Substitutions in a nanobody designed against an actinomycete UPF0303 protein

Target, UPF0303 protein SAMN05428996_0031 (possibly one domain of it): MAPADPAPDPAPDPAPDPALHALVSELAAQEERLQFDRFDEDDAWALGCRLVDLARERDLPVVVDVRRGGQQLFHAALRGTTPDNDRWVERKVRVVERFGASSYLVGRRLAARGEVLDARAGVDPAQYATHGGAFPVRVRGVGVVGAVTVSGLPQAQDHALVVEAVQAHLDQRRG

Starting nanobody: QVQLQESGGGLVQAGGSLRLSCAASGNPSLLFFLGWYRQAPGKEREFVAAISDELRTYYADSVKGRFTISRDNAKNTVYLQMNSLKPEDTAVYYCASGLVLYWGQGTQVTVSS

A model of the two together, with the target as the first chain:
Amino acid sequence: MAPADPAPDPAPDPAPDPALHALVSELAAQEERLQFDRFDEDDAWALGCRLVDLARERDLPVVVDVRRGGQQLFHAALRGTTPDNDRWVERKVRVVERFGASSYLVGRRLAARGEVLDARAGVDPAQYATHGGAFPVRVRGVGVVGAVTVSGLPQAQDHALVVEAVQAHLDQRRG
Amino acid sequence: QVQLQESGGGLVQAGGSLRLSCAASGNPSLLFFLGWYRQAPGKEREFVAAISDELRTYYADSVKGRFTISRDNAKNTVYLQMNSLKPEDTAVYYCASGLVLYWGQGTQVTVSS
Repeated sequence: MAPADPAPDPAPDPAPDPALHALVSELAAQEERLQFDRFDEDDAWALGCRLVDLARERDLPVVVDVRRGGQQLFHAALRGTTPDNDRWVERKVRVVERFGASSYLVGRRLAARGEVLDARAGVDPAQYATHGGAFPVRVRGVGVVGAVTVSGLPQAQDHALVVEAVQAHLDQRRG
Repeated sequence: QVQLQESGGGLVQAGGSLRLSCAASGNPSLLFFLGWYRQAPGKEREFVAAISDELRTYYADSVKGRFTISRDNAKNTVYLQMNSLKPEDTAVYYCASGLVLYWGQGTQVTVSS
């Protein structure tokens, strides 16, 4: 029996190098735009609940995790997930914490260079996942203070779900 | 999550022009970066052009100067103006979301002679 890996099927990359470089540029711009003015426990709760609501509405088998400064402020495992999803969350979060960028952007940058994250980068590759789903909590004037993470869908969809929720959260607070 | 509908393909003589349209709907986070790919018979699908919701544009070298991508954010519609067409541009043209997870059905462009 094949393992019940909710594999981030790396979406087939049908694009040549120009498309991948364009995607990298746009992801970097996305992360510059989606910054918080502050990020407290109420933000983490609201954002986590929003992600859970979206996932339940769409019947998505995901784990949602929000953390700041090493503290887990929100964690929910929805129907259809396993403890393996929690391990994916940790591995994606480590990418954000080490590189200060989303796990999707880091992965796409490596792909654009024809590289993989391995022992030559001074890391144990088993501890990291350069796959979409972890997004930096960046606070203006401070830097990256945490991560919002989803695990359970193909990687671009994990990334898009987090971004959707972050964008909605930020729009609500400004309006 | 995303629906993409292409239109505007057809038969045109070399040197001519066509304008393709792609109407997009669905999850806004998947629509921030939209583009065009093409696939000629017996070849792999290749990137043509892309545009962000902030209107930054990107082009494959083979189409620079001849093709112009544009976008109407109010309608979530992307356009590809194709000028100075060559027989080598003959392909099925597909609209795609910026994460290349979703594809339209494609529209045939045939450039004769």

The site was a helical surface comprising target residues from Pro18 to Arg33, together with Arg58, Tyr104 and a stretch from Ala156 to Glu164. All substitutions were in the binder, numbered sequentially rather than by an antibody scheme. Every structure and binding change below was computed, not measured.

1. In p.Asn27His/p.Leu30Phe/p.Leu99Asn, the original Asn27 had hydrogen-bonded to target Glu164, while Leu30 had contacted target Ala160, and Leu99 target Tyr104 and Ala156. With these substitutions, the complex was predicted to weaken. All three replacements kept those partners, but binder Ser29 lost its bond to the Glu164 backbone. Polar Asn99 may also have suited its nonpolar surroundings poorly.

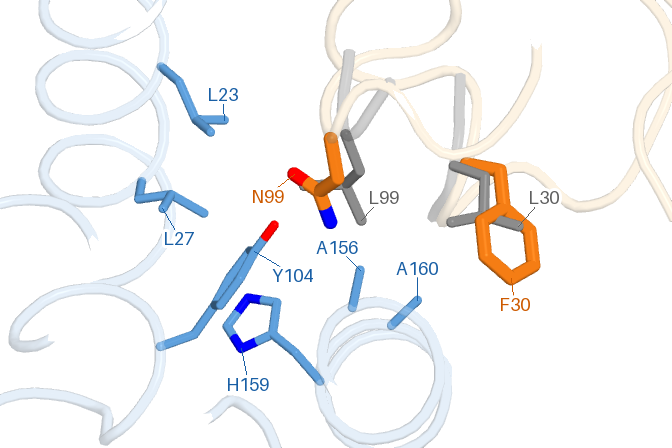
Close-up of p.Leu99Asn and p.Leu30Phe (old side chains gray, new ones orange) with target Tyr104, Ala156 and Ala160 (blue). The close-ups each come from a single predicted structure, whose polar contacts are dashed; the description keeps to bonds found in a majority of the models.

2. Variant p.Asn27Leu/p.Val100Phe replaced the same Glu164-bonding asparagine and a valine with no persistent target contact. For this pair, predicted binding got worse. Leu27 rested on target Arg58, and Phe100 only grazed target Ala19 and Leu23. These contacts probably did not repay the loss of hydrogen bonds to Glu164 from binder positions 27 and 29.

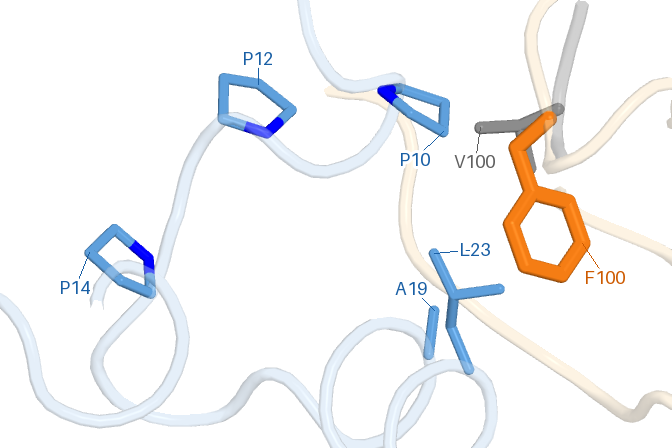
Close-up of p.Val100Phe with target Ala19 and Leu23.

3. Before p.Phe33Thr/p.Ser52Asn, Phe33 had covered target Ala22, Leu23 and Glu26, and Ser52 had adjoined Glu26. According to the model, the variant likely bound far less well. It could not be placed reliably on the target. Threonine may have offered too little hydrophobic surface, or asparagine may have crowded Glu26.

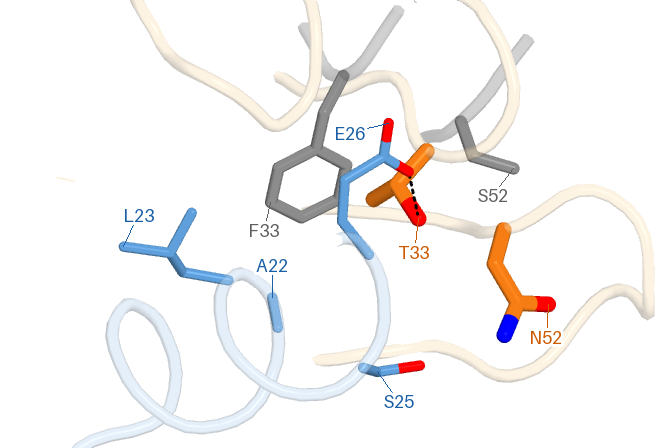
Close-up of p.Phe33Thr and p.Ser52Asn with target Ala22, Leu23 and Glu26.

4. In p.Glu54Gln/p.Gly98Ala, Glu54 had formed a salt bridge with target Arg33, and Gly98, in CDR3, had brushed target Leu23. This variant was expected to associate more readily than the starting design and became the current lead. Gln54 lay against Arg33, while Ala98 made no lasting contact. Elsewhere, binder Arg56 reached target Ala29, Ser29 bonded to the side chain of target Glu164, and some CDR1 contacts lapsed. The contacts did not clearly explain the gain, though alanine may have steadied its loop.

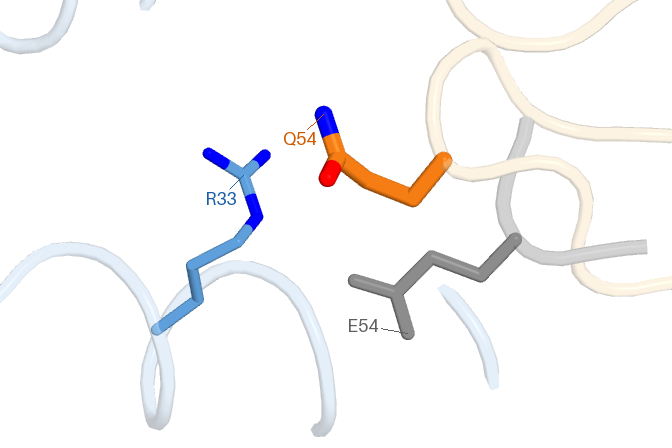
Close-up of p.Glu54Gln with target Arg33.

5. Variant p.Ser52Gly/p.Tyr58Asp altered two CDR2 residues that hydrogen-bonded to target Glu26; Tyr58 had also spanned target Ala22 and Ser25. Together, the substitutions greatly weakened the modelled complex. Gly52 scarcely reached Glu26, and Asp58 retained only Ala22. New contacts from binder Phe47 and Arg56 apparently could not replace the bonds to Glu26, and the added negative charge may have repelled it.

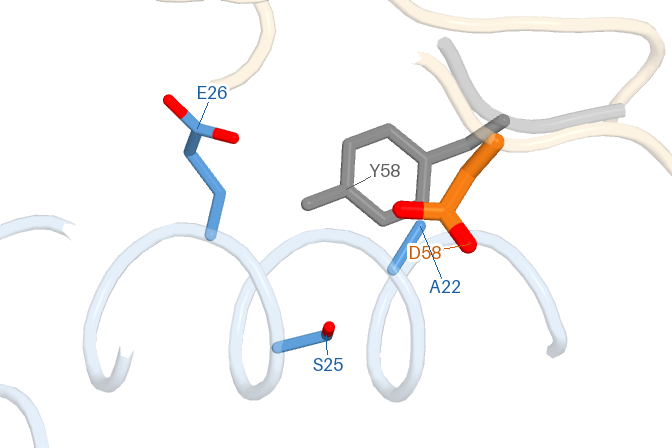
Close-up of p.Tyr58Asp with target Ala22, Ser25 and Glu26.

6. In p.Tyr58Trp/p.Val100Leu, the tyrosine bonded to target Glu26 was again replaced, along with the noncontacting Val100. Here, predicted binding got much worse. Trp58 touched only target Ala22, and Leu100 made no steady contact. Although binder Tyr102 gained a hydrogen bond to target Gln157, a larger ring seemed unable to stand in for the hydroxyl of Tyr58.

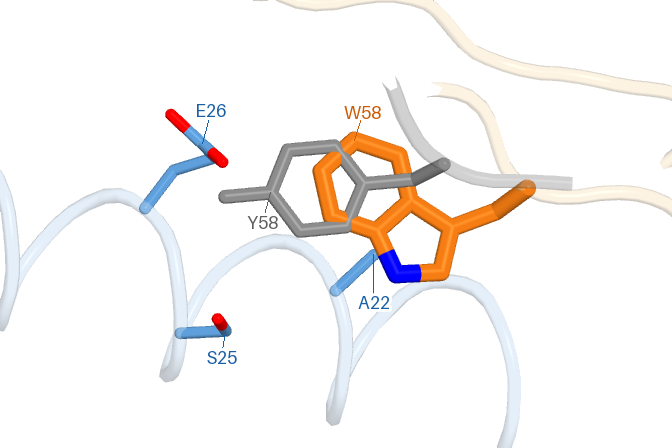
Close-up of p.Tyr58Trp with target Ala22, Ser25 and Glu26.

7. Before p.Ser29Gln/p.Ser52Leu/p.Asp53Thr, Ser29 had contacted target Ala160 and bonded to Glu164, Ser52 had bonded to target Glu26, and Asp53 had sat near that like charge. The model indicated that binding likely fell sharply. No dependable binding arrangement emerged. Both serines may have occupied spaces too tight for their replacements, and leucine could not hydrogen-bond through its side chain.

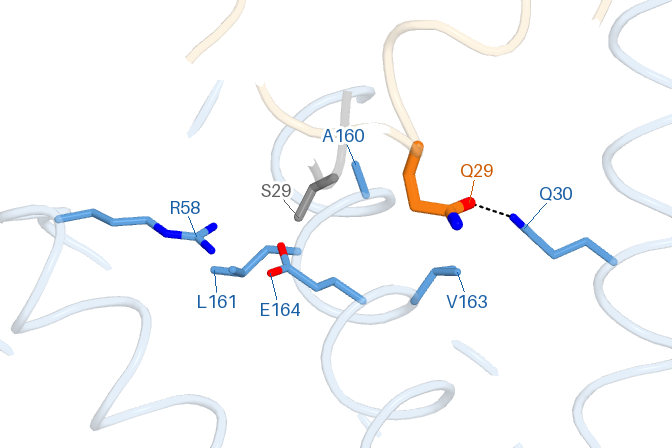
Close-up of p.Ser29Gln with target Ala160 and Glu164.

8. In p.Phe33Pro/p.Leu99Met, Phe33 had covered target Ala22, Leu23 and Glu26, and Leu99 now also lay against Leu23. The variant was predicted to associate far less readily than the current lead. The binder shifted, and Pro33 no longer reached Ala22. Met99 added a backbone hydrogen bond to target Tyr104, but binder Ser29 and Tyr58 each lost a bond. Proline may have distorted the end of CDR1.

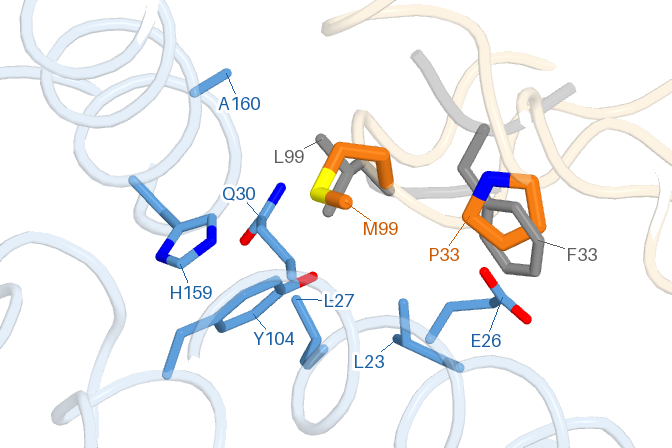
Close-up of p.Leu99Met and p.Phe33Pro with target Leu23, Glu26 and Tyr104.

9. Variant p.Leu34Met/p.Ala98Ile changed two residues that had no sustained contact with the target. Owing to this pair, the modelled complex strengthened, and the variant became the current lead. Neither replacement made a steady contact either, so any benefit was presumably indirect, perhaps through better support of the loops.

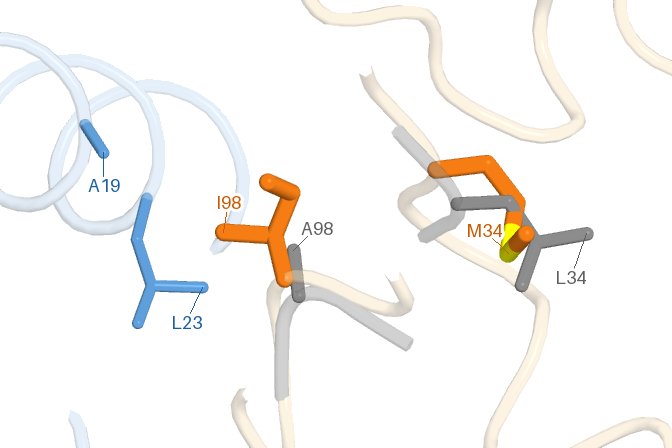
Close-up of p.Ala98Ile and p.Leu34Met with target Ala19 and Leu23.

10. In p.Asn27Tyr/p.Ile98Lys, Asn27 had only skimmed target Arg58 and Glu164, and Ile98 had lacked a regular partner. For this variant, predicted binding got much worse. Tyr27 settled on Arg58, while Lys98 formed a salt bridge with target Asp17 and touched Ala19. The added contacts did not explain the loss; a charge beside the nonpolar target Ala19 and Leu23 may have been costly.

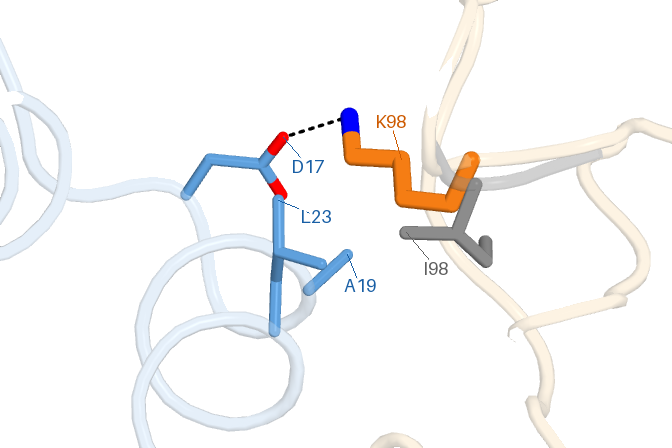
Close-up of p.Ile98Lys with target Asp17, Ala19 and Leu23.

11. Before p.Ser29Thr/p.Tyr58Arg, Ser29 had hydrogen-bonded to target Glu164 and Tyr58 to target Glu26. By the model's account, these substitutions likely diminished binding greatly. Thr29 stayed against target Ala160 and Glu164 but lost the bond. Arg58, despite its complementary charge, did not pair with Glu26 and kept only target Ala22, suggesting that tyrosine's precise geometry mattered more than charge.

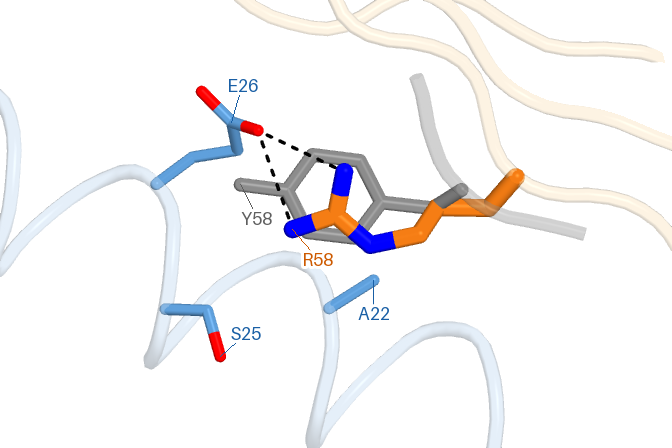
Close-up of p.Tyr58Arg with target Ala22, Ser25 and Glu26.

12. In p.Phe33Tyr/p.Arg56Ser, Phe33 had rested on target Ala22, Leu23 and Glu26, while Arg56 had touched target Ala29 and formed a salt bridge with Glu26. The variant was expected to associate much less readily than the current lead. Its position on the target was uncertain. Removing the salt bridge or burying a hydroxyl could each have been responsible.

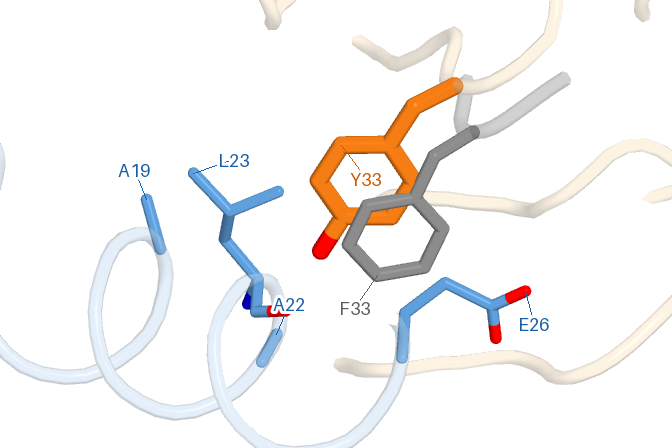
Close-up of p.Phe33Tyr with target Ala22, Leu23 and Glu26.

13. Before p.Phe32Trp/p.Leu99Ala, Phe32 had contacted target Glu26 and Gln30, while Leu99 had touched target Tyr104 and Ala160 and bonded to Tyr104 through its backbone. With both substitutions, the predicted complex held about as well as before, and the current lead was retained. Trp32 spread over target Leu23, Glu26 and Leu27, whereas Ala99 was left at the margin of Tyr104 and Ala156. A hydrophobic gain may have offset a loss.

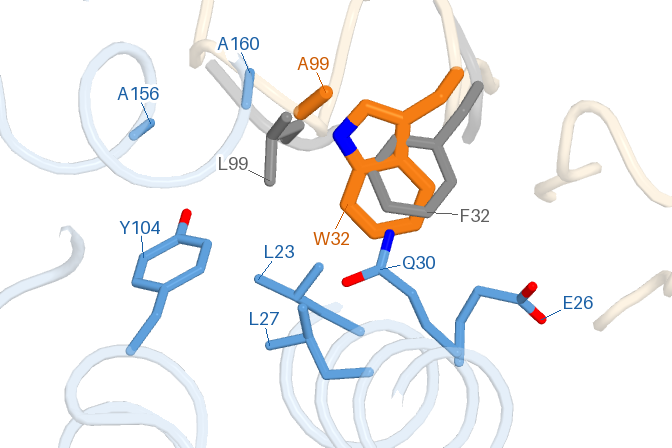
Close-up of p.Phe32Trp and p.Leu99Ala with target Leu23, Glu26, Leu27 and Tyr104.

14. In p.Pro28Ser/p.Ser29Ala/p.Phe33Leu, Pro28 had made no steady contact, Ser29 had bonded to target Glu164, and Phe33 had covered target Ala22, Leu23 and Glu26. For this trio, predicted binding got better, and the variant became the current lead. Ser28 remained free, and Ala29 only grazed target Ala160 and Glu164. Leu33 kept Ala22 and Leu23, while binder Phe32 gained target Leu27. The smaller leucine may have let CDR1 settle against the helix, although no substitution was tested alone.

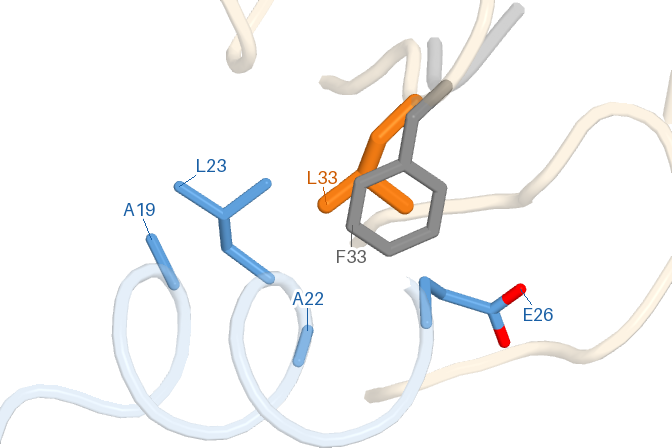
Close-up of p.Phe33Leu with target Ala22, Leu23 and Glu26.

15. Variant p.Phe32His/p.Leu33Glu replaced Phe32, which had spanned target Leu23, Glu26, Leu27 and Gln30, and Leu33, which had covered target Ala22 and Leu23. The model suggested a steep decline in binding. No trustworthy complex was obtained. Polar side chains probably suited this hydrophobic patch poorly, and glutamate may have repelled Glu26.

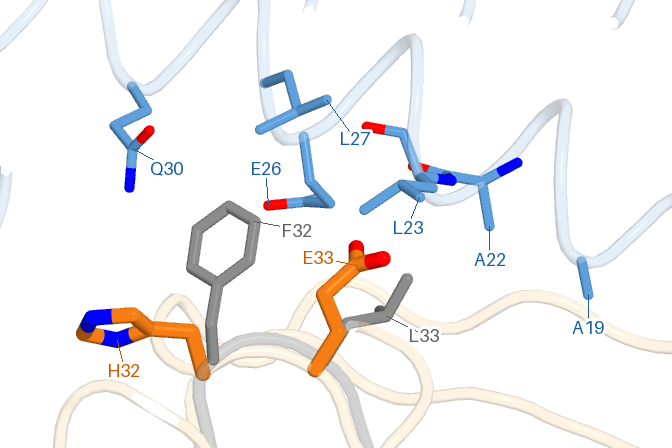
Close-up of p.Leu33Glu and p.Phe32His, with the variant superposed on the earlier design's pose, beside target Ala22, Leu23, Glu26 and Leu27.

16. In p.Ile98Arg/p.Leu99Phe/p.Leu101Phe, Ile98 had brushed target Ala19, Leu99 had contacted and backbone-bonded to target Tyr104, and Leu101 had lacked a partner. The variant was predicted to associate far less readily than the current lead. Arg98 met target Ala156, Phe101 met target Pro10, and Phe99 left Tyr104 for target Ala19, Ala22 and Leu23. The added bulk and charge may have forced CDR3 into a poorer arrangement.

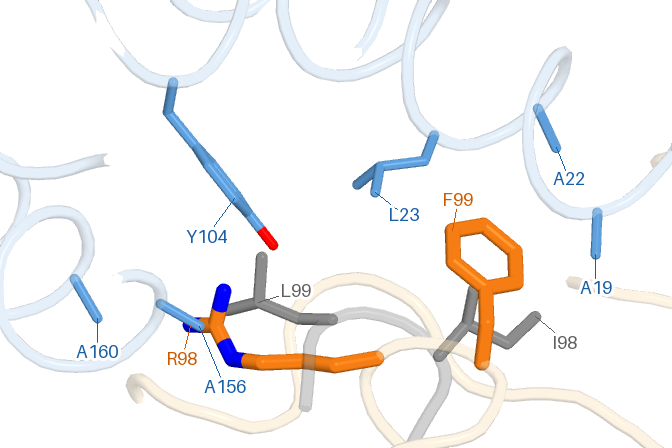
Close-up of p.Leu99Phe and p.Ile98Arg, with the previous binder superposed on the new pose, beside target Ala19, Leu23, Tyr104 and Ala156.

The best design was variant 14, which carried p.Pro28Ser/p.Ser29Ala/p.Phe33Leu/p.Leu34Met/p.Glu54Gln/p.Gly98Ile relative to the start. It was predicted to bind far better than the starting nanobody, with a confidently modelled interface.

Final nanobody: QVQLQESGGGLVQAGGSLRLSCAASGNSALLFLMGWYRQAPGKEREFVAAISDQLRTYYADSVKGRFTISRDNAKNTVYLQMNSLKPEDTAVYYCASILVLYWGQGTQVTVSS

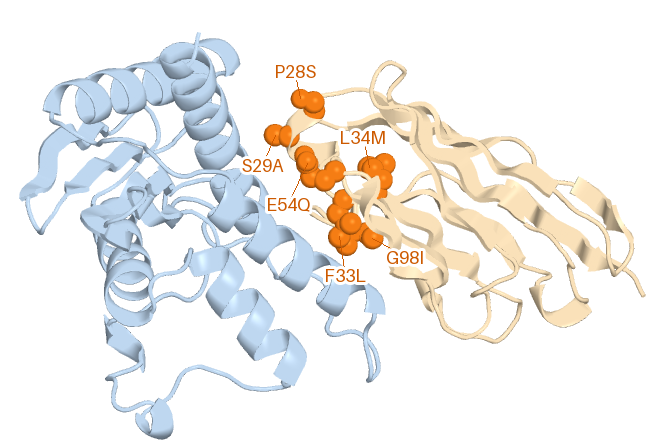
The whole final complex, with the target in pale blue, the binder in pale orange and side chains differing from the start as orange spheres.

Because substitutions were always combined, preferences at single positions remained inferences. The predictions favored surrounding target Glu26 with hydrogen bonds from binder Ser52 and Tyr58 and a salt bridge from Arg56. They also favored hydrophobic cover for target Ala22, Leu23 and Leu27, with an aromatic residue at binder position 32 and leucine or phenylalanine at 33. Binder Phe47 on target Pro18 and Ala19, Leu99 on target Tyr104, and Asn27 bonded to target Glu164 completed the interface. The favored designs kept binder position 29 small and 98 nonpolar, and neutral Gln54 sufficed beside target Arg33. The predictions argued against replacing binder Ser52 or Tyr58, placing polar residues or proline at 33, or putting a positive charge at 98, even one that formed a salt bridge.